The binder covered a mostly helical surface on a DUF4393 domain-containing protein from Limosilactobacillus, where aromatic and aliphatic side chains lie beside a glycine-rich helix, with charged residues around the edges. The structures and every effect on binding described here came from computer prediction, not measurement.

Target sequence: MDQGSNYDWTTIWSILPEKAQENLVNPSAKAIGDGVGGIFTWVFHKPIEYMAVEQAKVESLKHMTAEKLSKIPENKMDFSKSGLMVKALEDSKYSLDSEIMREYFSTLIAKAANKDTANKVSPYFSTILSNMSASDAHFLSKFKIKFESNEYVKGPDYIVNNDLPLCRMKLTGPHGEIAYTAENSTFADYNKDKLQAYTESLELLNSFRVLNYQYGIGKGHFRDDYEKMYNLLNVDEEQKGIDGKSQRIHYLTHAFTNAEAEYGYVELTSIGQSFANIVLL

Starting binder: DDDDDDFEDLMIEFAFIFQLAFAALAELAEDDDDKEEIKEEMEELKEAFEQFQGRFQEDYGEYYEDPDFQDMFDFFRDYFDDYLDELD

The predicted pose of the binder on its target:
Amino acid sequence: MDQGSNYDWTTIWSILPEKAQENLVNPSAKAIGDGVGGIFTWVFHKPIEYMAVEQAKVESLKHMTAEKLSKIPENKMDFSKSGLMVKALEDSKYSLDSEIMREYFSTLIAKAANKDTANKVSPYFSTILSNMSASDAHFLSKFKIKFESNEYVKGPDYIVNNDLPLCRMKLTGPHGEIAYTAENSTFADYNKDKLQAYTESLELLNSFRVLNYQYGIGKGHFRDDYEKMYNLLNVDEEQKGIDGKSQRIHYLTHAFTNAEAEYGYVELTSIGQSFANIVLL
Amino acid sequence: DDDDDDFEDLMIEFAFIFQLAFAALAELAEDDDDKEEIKEEMEELKEAFEQFQGRFQEDYGEYYEDPDFQDMFDFFRDYFDDYLDELD
């Protein structure tokens, strides 16, 4: 006998007092915040082994979540995925030190409670978040870009861009030796005046099938970006204010006598696009 | 076993529904016009919560001793009792 289906939402609904039933149809934003606050308190009253939970960070996550929930129109609230919301809270326990991770988890929870987005939220997304560091979260944020609306189409403030340019330095030796350095680099900030390596983030997110990346073939729309990357790698110019020598010489060793920039790109997968749309926006 | 996951999902859905119902009634109780009626409704909700525990024990007896279920039930019962005491 399948006892689980006898206790679905409809069965539980039938045992509630009449006035409780009436107020669950269209609960106010305050009631939602208070009710979710109770669930937060329950989840976080349990001990986290080997770690003291700082109450200020728990309160920050609770406040961020309640604020996002309060923006959901009352007729759009959806608690049929409540197990997913609690899973996300449980998964967040080890990421509380990171404000960007609290932002991602609170966004995930709010999307799970919104009728318009709840069916797009997967438990897998909470699993991905729970394996990310703050550095990985900052890398993922590079896919969030401003939407440029015009006078005829008013769009959202931000959208998810699906790709990023990449570069690395390929080293070769006289007997066919090959090595890579400056690997898995892209622009560190919006100004595009500095490169940073993101090897750990790319490997992690690739392992969860969030993104793929490759070298040897560039994308045409990154042409200007690749020119900037070339200059930042300094492969043909000495840093004349610093050492006065070609940057390629800086990379060379006895074993590796030639250095050449190699370009590529990162692309979000279908799962990665879904994930980014849920946690970034 | 996937049955354990279904059991936990039911527990969690139960906690959300009763907690949201309780929070909704608590907000109504802040309106002085209906405070005594709302308190009666909140007492009925607590009784329904305890009836659910009883029905759950009958239907899922092998899972009733689950520490997570006991913890959830005890926590929310205390949570409801504390709020009802504040209304007095």

The binder had three helices, with the first making most of the contacts. Mutations always refer to the binder, and each variant was built on and compared with the baseline, the best design up to that point.

## Variant 1: E13M/L28E

With E13M/L28E, predicted binding went up. On the first helix, binder E13 had only grazed target W9 and S82, whereas methionine settled against target D8, W9 and I12. Binder L28 had hardly reached target K19 and N23, but glutamate formed a salt bridge with the lysine and a hydrogen bond with the asparagine.

Both swaps plausibly matched the side chain to its surroundings, nonpolar in one place and charged in the other, though their contributions could not be separated. The pair became the baseline.

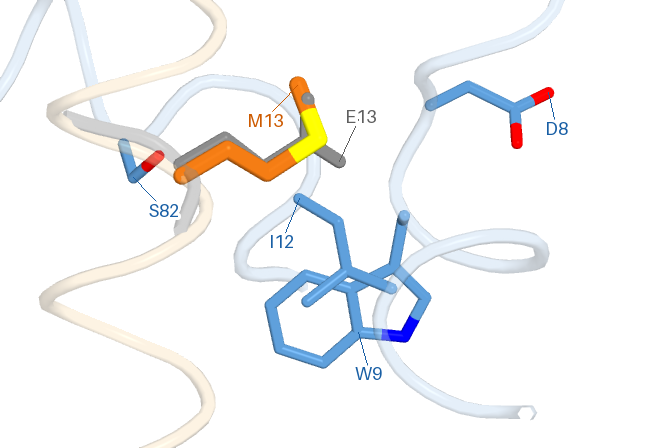
E13M beside target D8, W9, I12 and S82, with the old side chain gray, the new one orange and target residues blue. Dashes in these pictures mark polar contacts in a single prediction; the discussion ignores those that don't recur across predictions.

## Variant 2: A24R/L45A

The computed binding outlook for A24R/L45A was strongly negative. Binder A24 had rested against target N23, while L45, on the second helix, had brushed target L16, P17 and A20. The variant could not be placed reliably on the target, so there were no new contacts to interpret. Arginine may have crowded a spot suited to alanine, or losing the leucine may have loosened the binder's helices. Neither mutation was kept.

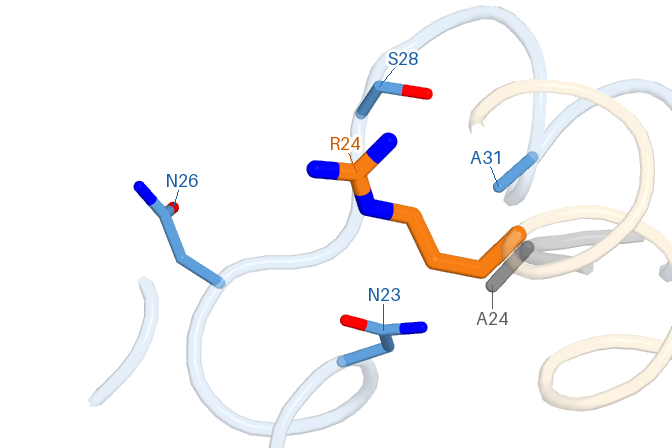
A24R with target N23, N26, S28 and A31.

## Variant 3: F16S/D59E

Versus the baseline, F16S/D59E was predicted to be the weaker binder. Binder F16 had lain against target I39, F79, S82, M85 and V86, and binder D59 had hydrogen-bonded to target Y7. Again the bound arrangement was uncertain. A small polar serine would cover that greasy patch poorly, but the longer glutamate might also have disturbed the hydrogen bond. The baseline stayed.

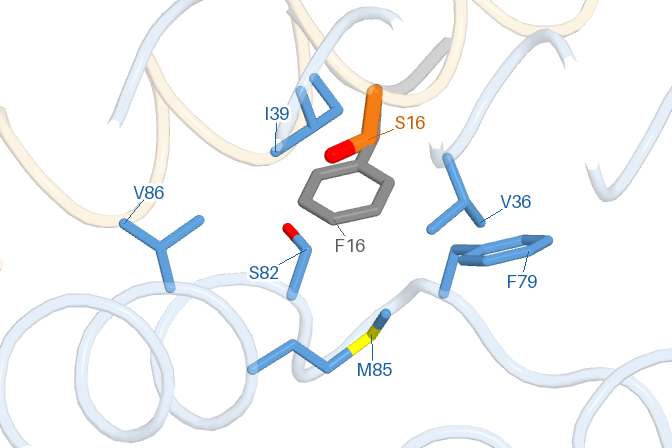
F16S with target V36, I39, F79, S82, M85 and V86.

## Variant 4: L10F

For this binder, L10F helped predicted binding. The leucine, early in the first helix, had touched only target Y7, while phenylalanine kept that contact and extended to target D8, T11 and I12. The broad ring probably covered more of this surface. Binder Q19 also picked up a hydrogen bond to the backbone of target D34. L10F was carried forward.

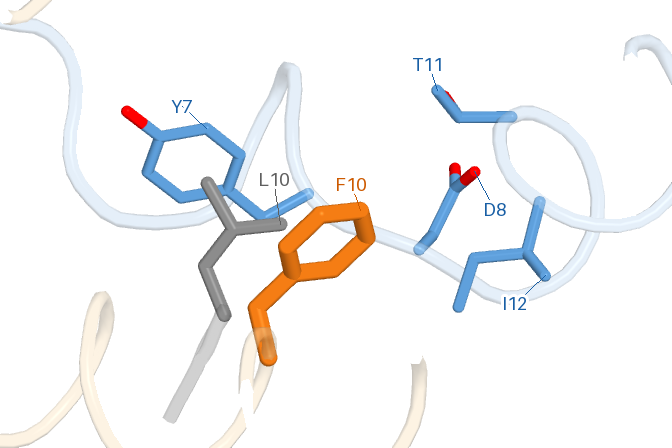
L10F with target Y7, D8, T11 and I12.

## Variant 5: F7Y/I17V

Against the target, F7Y/I17V was modelled as on a par with the baseline. Binder F7 had leaned on target Y7, and its tyrosine replacement found no consistent partner. At binder position 17, valine retained the isoleucine's contacts with target I12 and L16 and added W9. These conservative swaps may each have mattered little, or may have offset one another. They were not adopted.

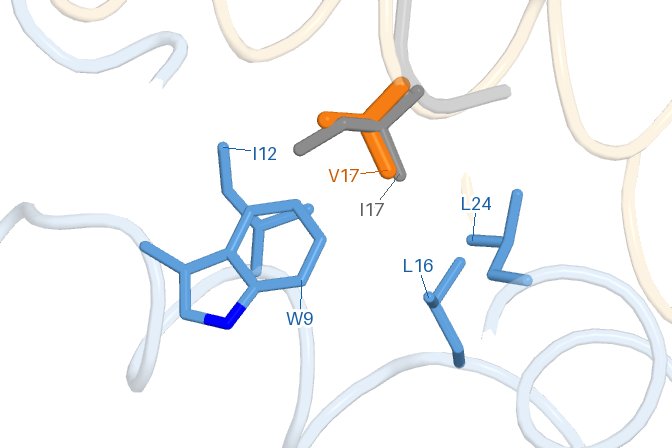
I17V with target W9, I12, L16 and L24.

## Variant 6: M72F

With M72F, predicted binding stayed put. This third-helix position met target W42 as either methionine or phenylalanine. An aromatic ring can pair well with tryptophan, but it reached no new partner here, and the flexible methionine apparently served just as well. The baseline kept M72.

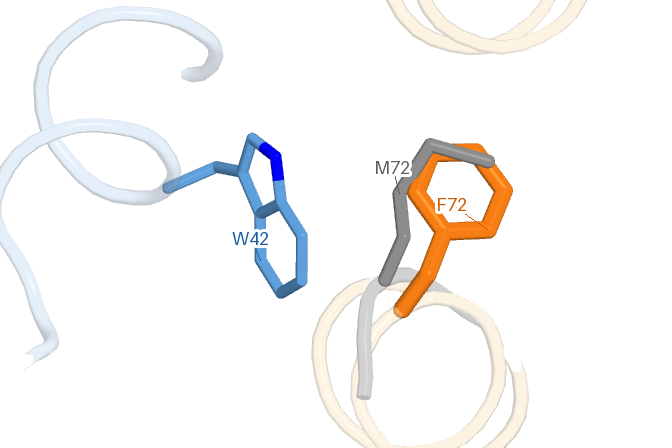
M72F with target W42.

## Variant 7: L20F

The modelled outlook for L20F was positive. Midway along the first helix, the leucine had contacted target L24, P27, A31 and I32. Phenylalanine kept I32 but otherwise shifted to target G35, V36 and F79, while neighboring binder F16 gave up G35 and V36 and met target V86.

Glycine has no side chain, so target G35 probably left room for a ring to lie close to the helix and reach the hydrophobic residues around it. L20F joined the baseline.

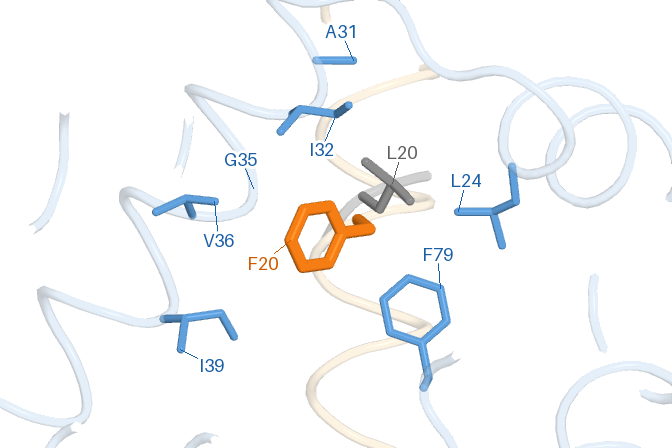
L20F with target L24, A31, I32, G35, V36, I39 and F79.

## Variant 8: F16A

Relative to the baseline, F16A was expected to be a much weaker binder. The phenylalanine had covered target I39, S82, M85 and V86, whereas alanine made only glancing contact with I39 and S82. Binder Q19 also lost its hydrogen bond to the backbone of target G35. As a lone mutation, this was good evidence that a methyl group was too little for this hydrophobic patch. F16 stayed.

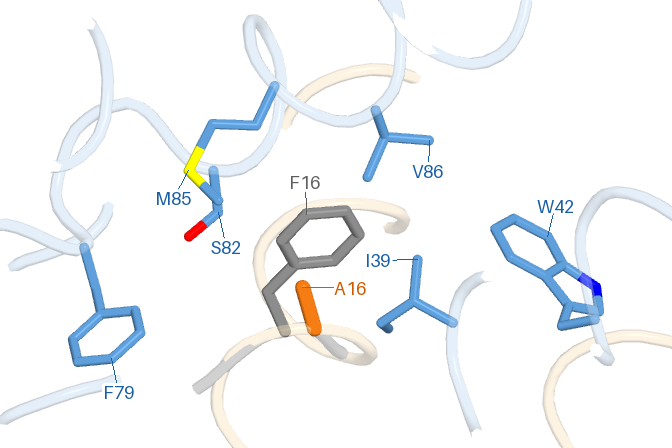
F16A with target I39, W42, F79, S82, M85 and V86.

## Variant 9: F18L/F56A

In the prediction, F18L/F56A hindered binding. Binder F18 had spanned target I12, I15 and L16, but leucine only skimmed L16. On the second helix, binder F56 had touched target Y7, and alanine had no lasting contact. Both mutations removed aromatic surface facing the target's N-terminal region, so either could have been responsible. Both were dropped.

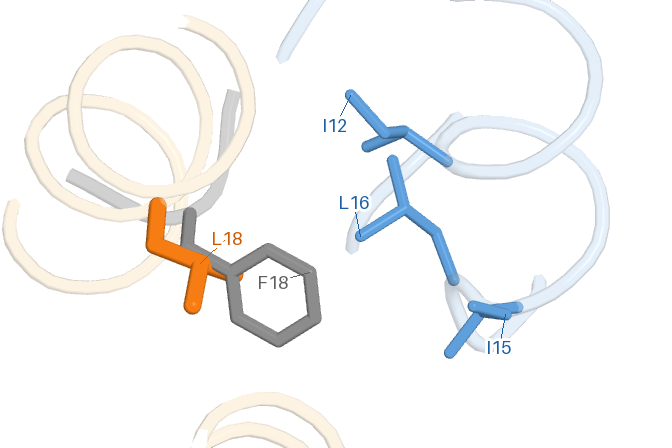
F18L with target I12, I15 and L16.

## Variant 10: I12L/M13Y

I12L/M13Y was computed to perform worse than the baseline. Binder I12 had sat against target S82, G83 and V86, and leucine traded G83 for target W42. Tyrosine at binder position 13 had the same partners as methionine: target W9, I12, F79 and S80. The contacts did not clearly explain the drop, although altered branching or a bulkier ring could have spoiled the fit. The baseline was unchanged.

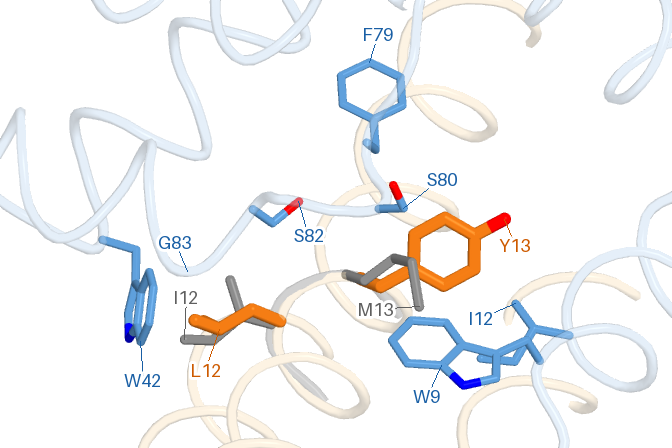
M13Y and I12L with target W9, I12, W42, F79, S80, S82 and G83.

## Variant 11: F20V

With F20V, predicted binding went down. Valine still touched target I32 and F79 and added L24 and A31, but it lost the ring's contacts with G35 and V36. Binder D9 also ended up near target E90, bringing like charges together. Since leucine had trailed phenylalanine too, size or flatness seemed to count here beyond hydrophobicity alone. F20 was retained.

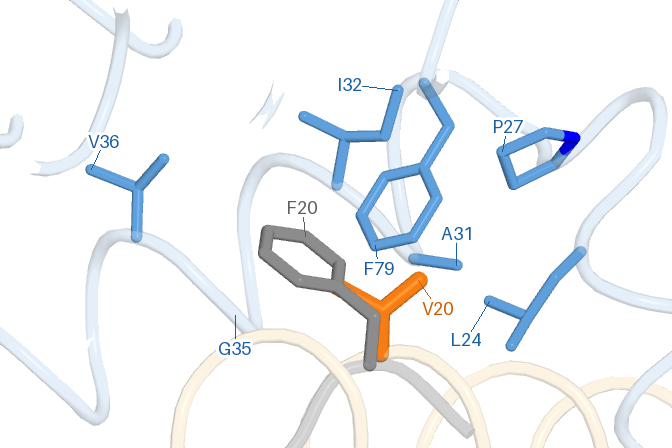
F20V with target L24, P27, A31, I32, G35, V36 and F79.

## Variant 12: E8R/F16V

The predicted binding outlook for E8R/F16V was favorable. Binder E8 had lacked a regular partner, whereas arginine formed a salt bridge with target E90. Valine at binder position 16 held on to target I39 and S82, gave up M85 and V86, and reached F79.

Given the alanine result, valine may have supplied just enough hydrophobic bulk while the charge reversal added attraction. Neither mutation was tried alone, so valine was not shown to beat phenylalanine. Both entered the baseline.

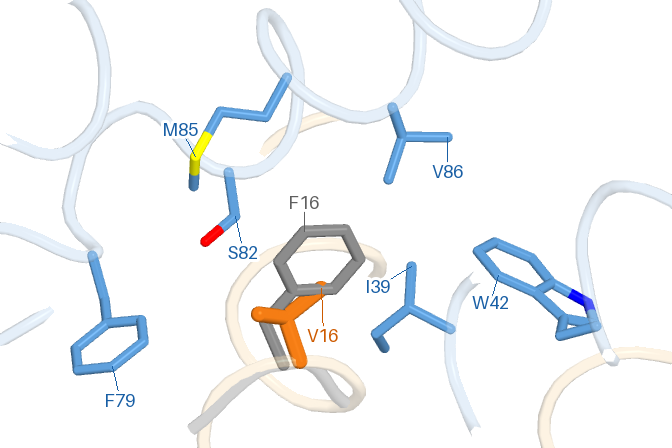
F16V with target I39, W42, F79, S82, M85 and V86.

## Variant 13: I12L/Y60F

Next to the baseline, I12L/Y60F came out as the weaker binder in the model. Leucine at binder position 12 again reached target W42, this time keeping G83 and V86 but losing S82. Binder position 60, on the second helix, touched target Y7 with or without its hydroxyl. Both variants containing I12L had now fallen short, hinting at a preference for isoleucine's shape, though each carried another mutation. The pair was set aside.

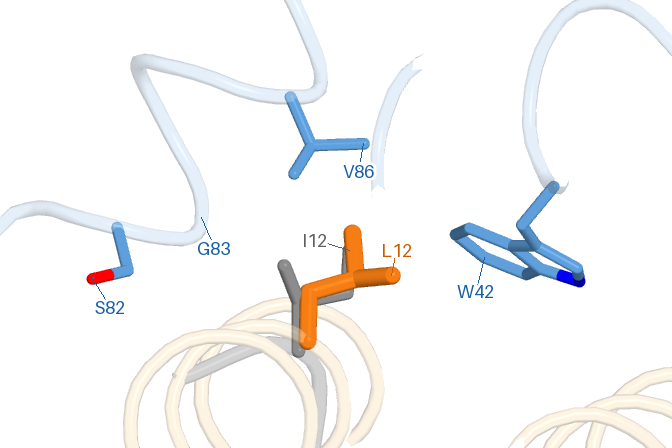
I12L with target W42, S82, G83 and V86.

## Variant 14: Q19I

For this binder, Q19I severely hindered predicted binding. Binder Q19 had lain along target G35, G38 and I39 and hydrogen-bonded to the backbone of D34 and G35. Isoleucine kept the nonpolar contacts, but its side chain cannot form hydrogen bonds. Losing them probably contributed, and a branched side chain may also have fitted badly against the glycine-rich helix. Q19 stayed.

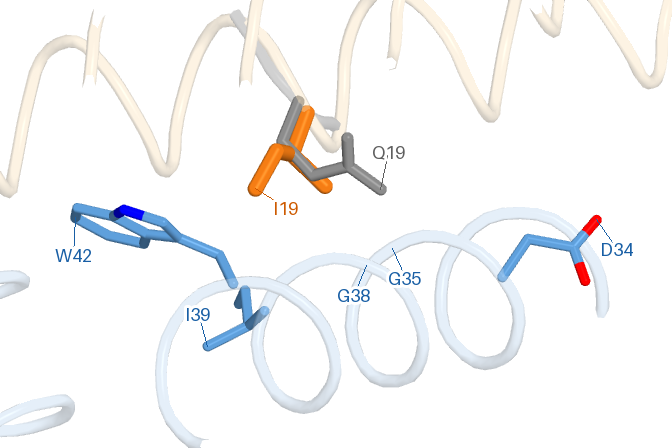
Q19I with target D34, G35, G38, I39 and W42.

## Variant 15: Y79R

Against the target, Y79R was predicted to roughly match the baseline. On the third helix, binder Y79 had touched target G38 and T41, while arginine kept only G38 and formed no salt bridge. Binder Q19's hydrogen bonds also disappeared without a clear penalty, so their loss alone may not explain the Q19I result. Y79R was not carried forward.

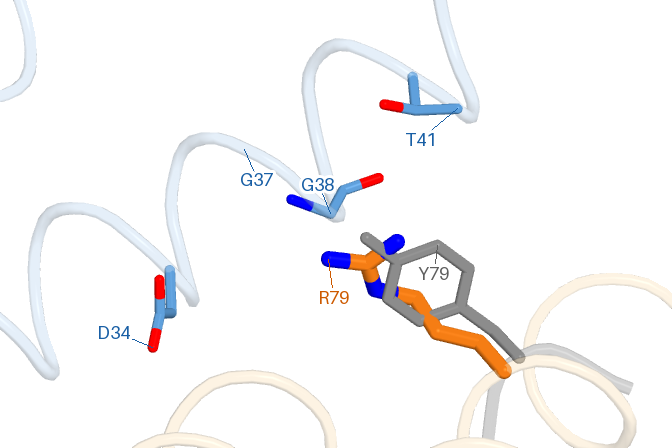
Y79R with target D34, G37, G38 and T41.

## The resulting design

The best design overall was the E8R/F16V variant, which carried E8R/L10F/E13M/F16V/L20F/E28 changes relative to the start, the last being L28E. Its interface was modelled with confidence, and it was predicted to bind far better than the starting binder.

Final binder: DDDDDDFRDFMIMFAVIFQFAFAALAEEAEDDDDKEEIKEEMEELKEAFEQFQGRFQEDYGEYYEDPDFQDMFDFFRDYFDDYLDELD

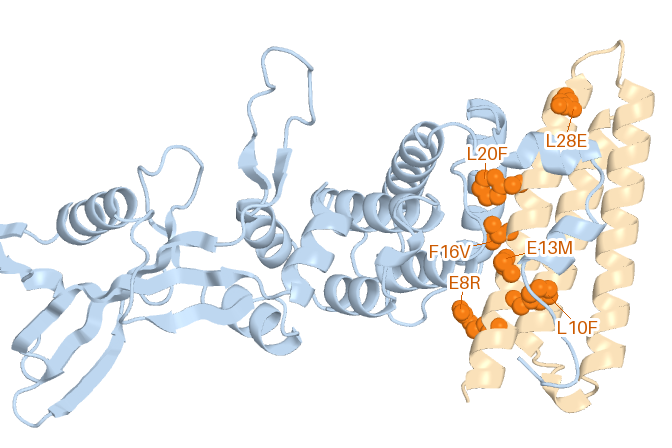
The final complex, with the target pale blue, the binder pale orange and side chains that differ from the start as orange spheres.

The predictions favored an interface carried by the binder's first helix. The clearest preferences were phenylalanine at binder position 10 beside target Y7 and I12, phenylalanine at 20 over target G35 and V36, and glutamine at 19 along the glycine-rich helix. Position 16 needed a hydrophobic side chain larger than alanine facing target I39. With less direct evidence, they favored binder I12, M13 and F18, flanked by R8 opposite target E90 and E28 opposite target K19. Binder positions 72 and 79 were more tolerant.

The changes the predictions argued against were trimming binder position 16 to alanine, replacing F20 with a smaller aliphatic residue, and putting isoleucine at 19. Serine at 16, leucine at 12, the A24R/L45A pair and the joint removal of the rings at 18 and 56 also looked best avoided, though each was judged only in combination.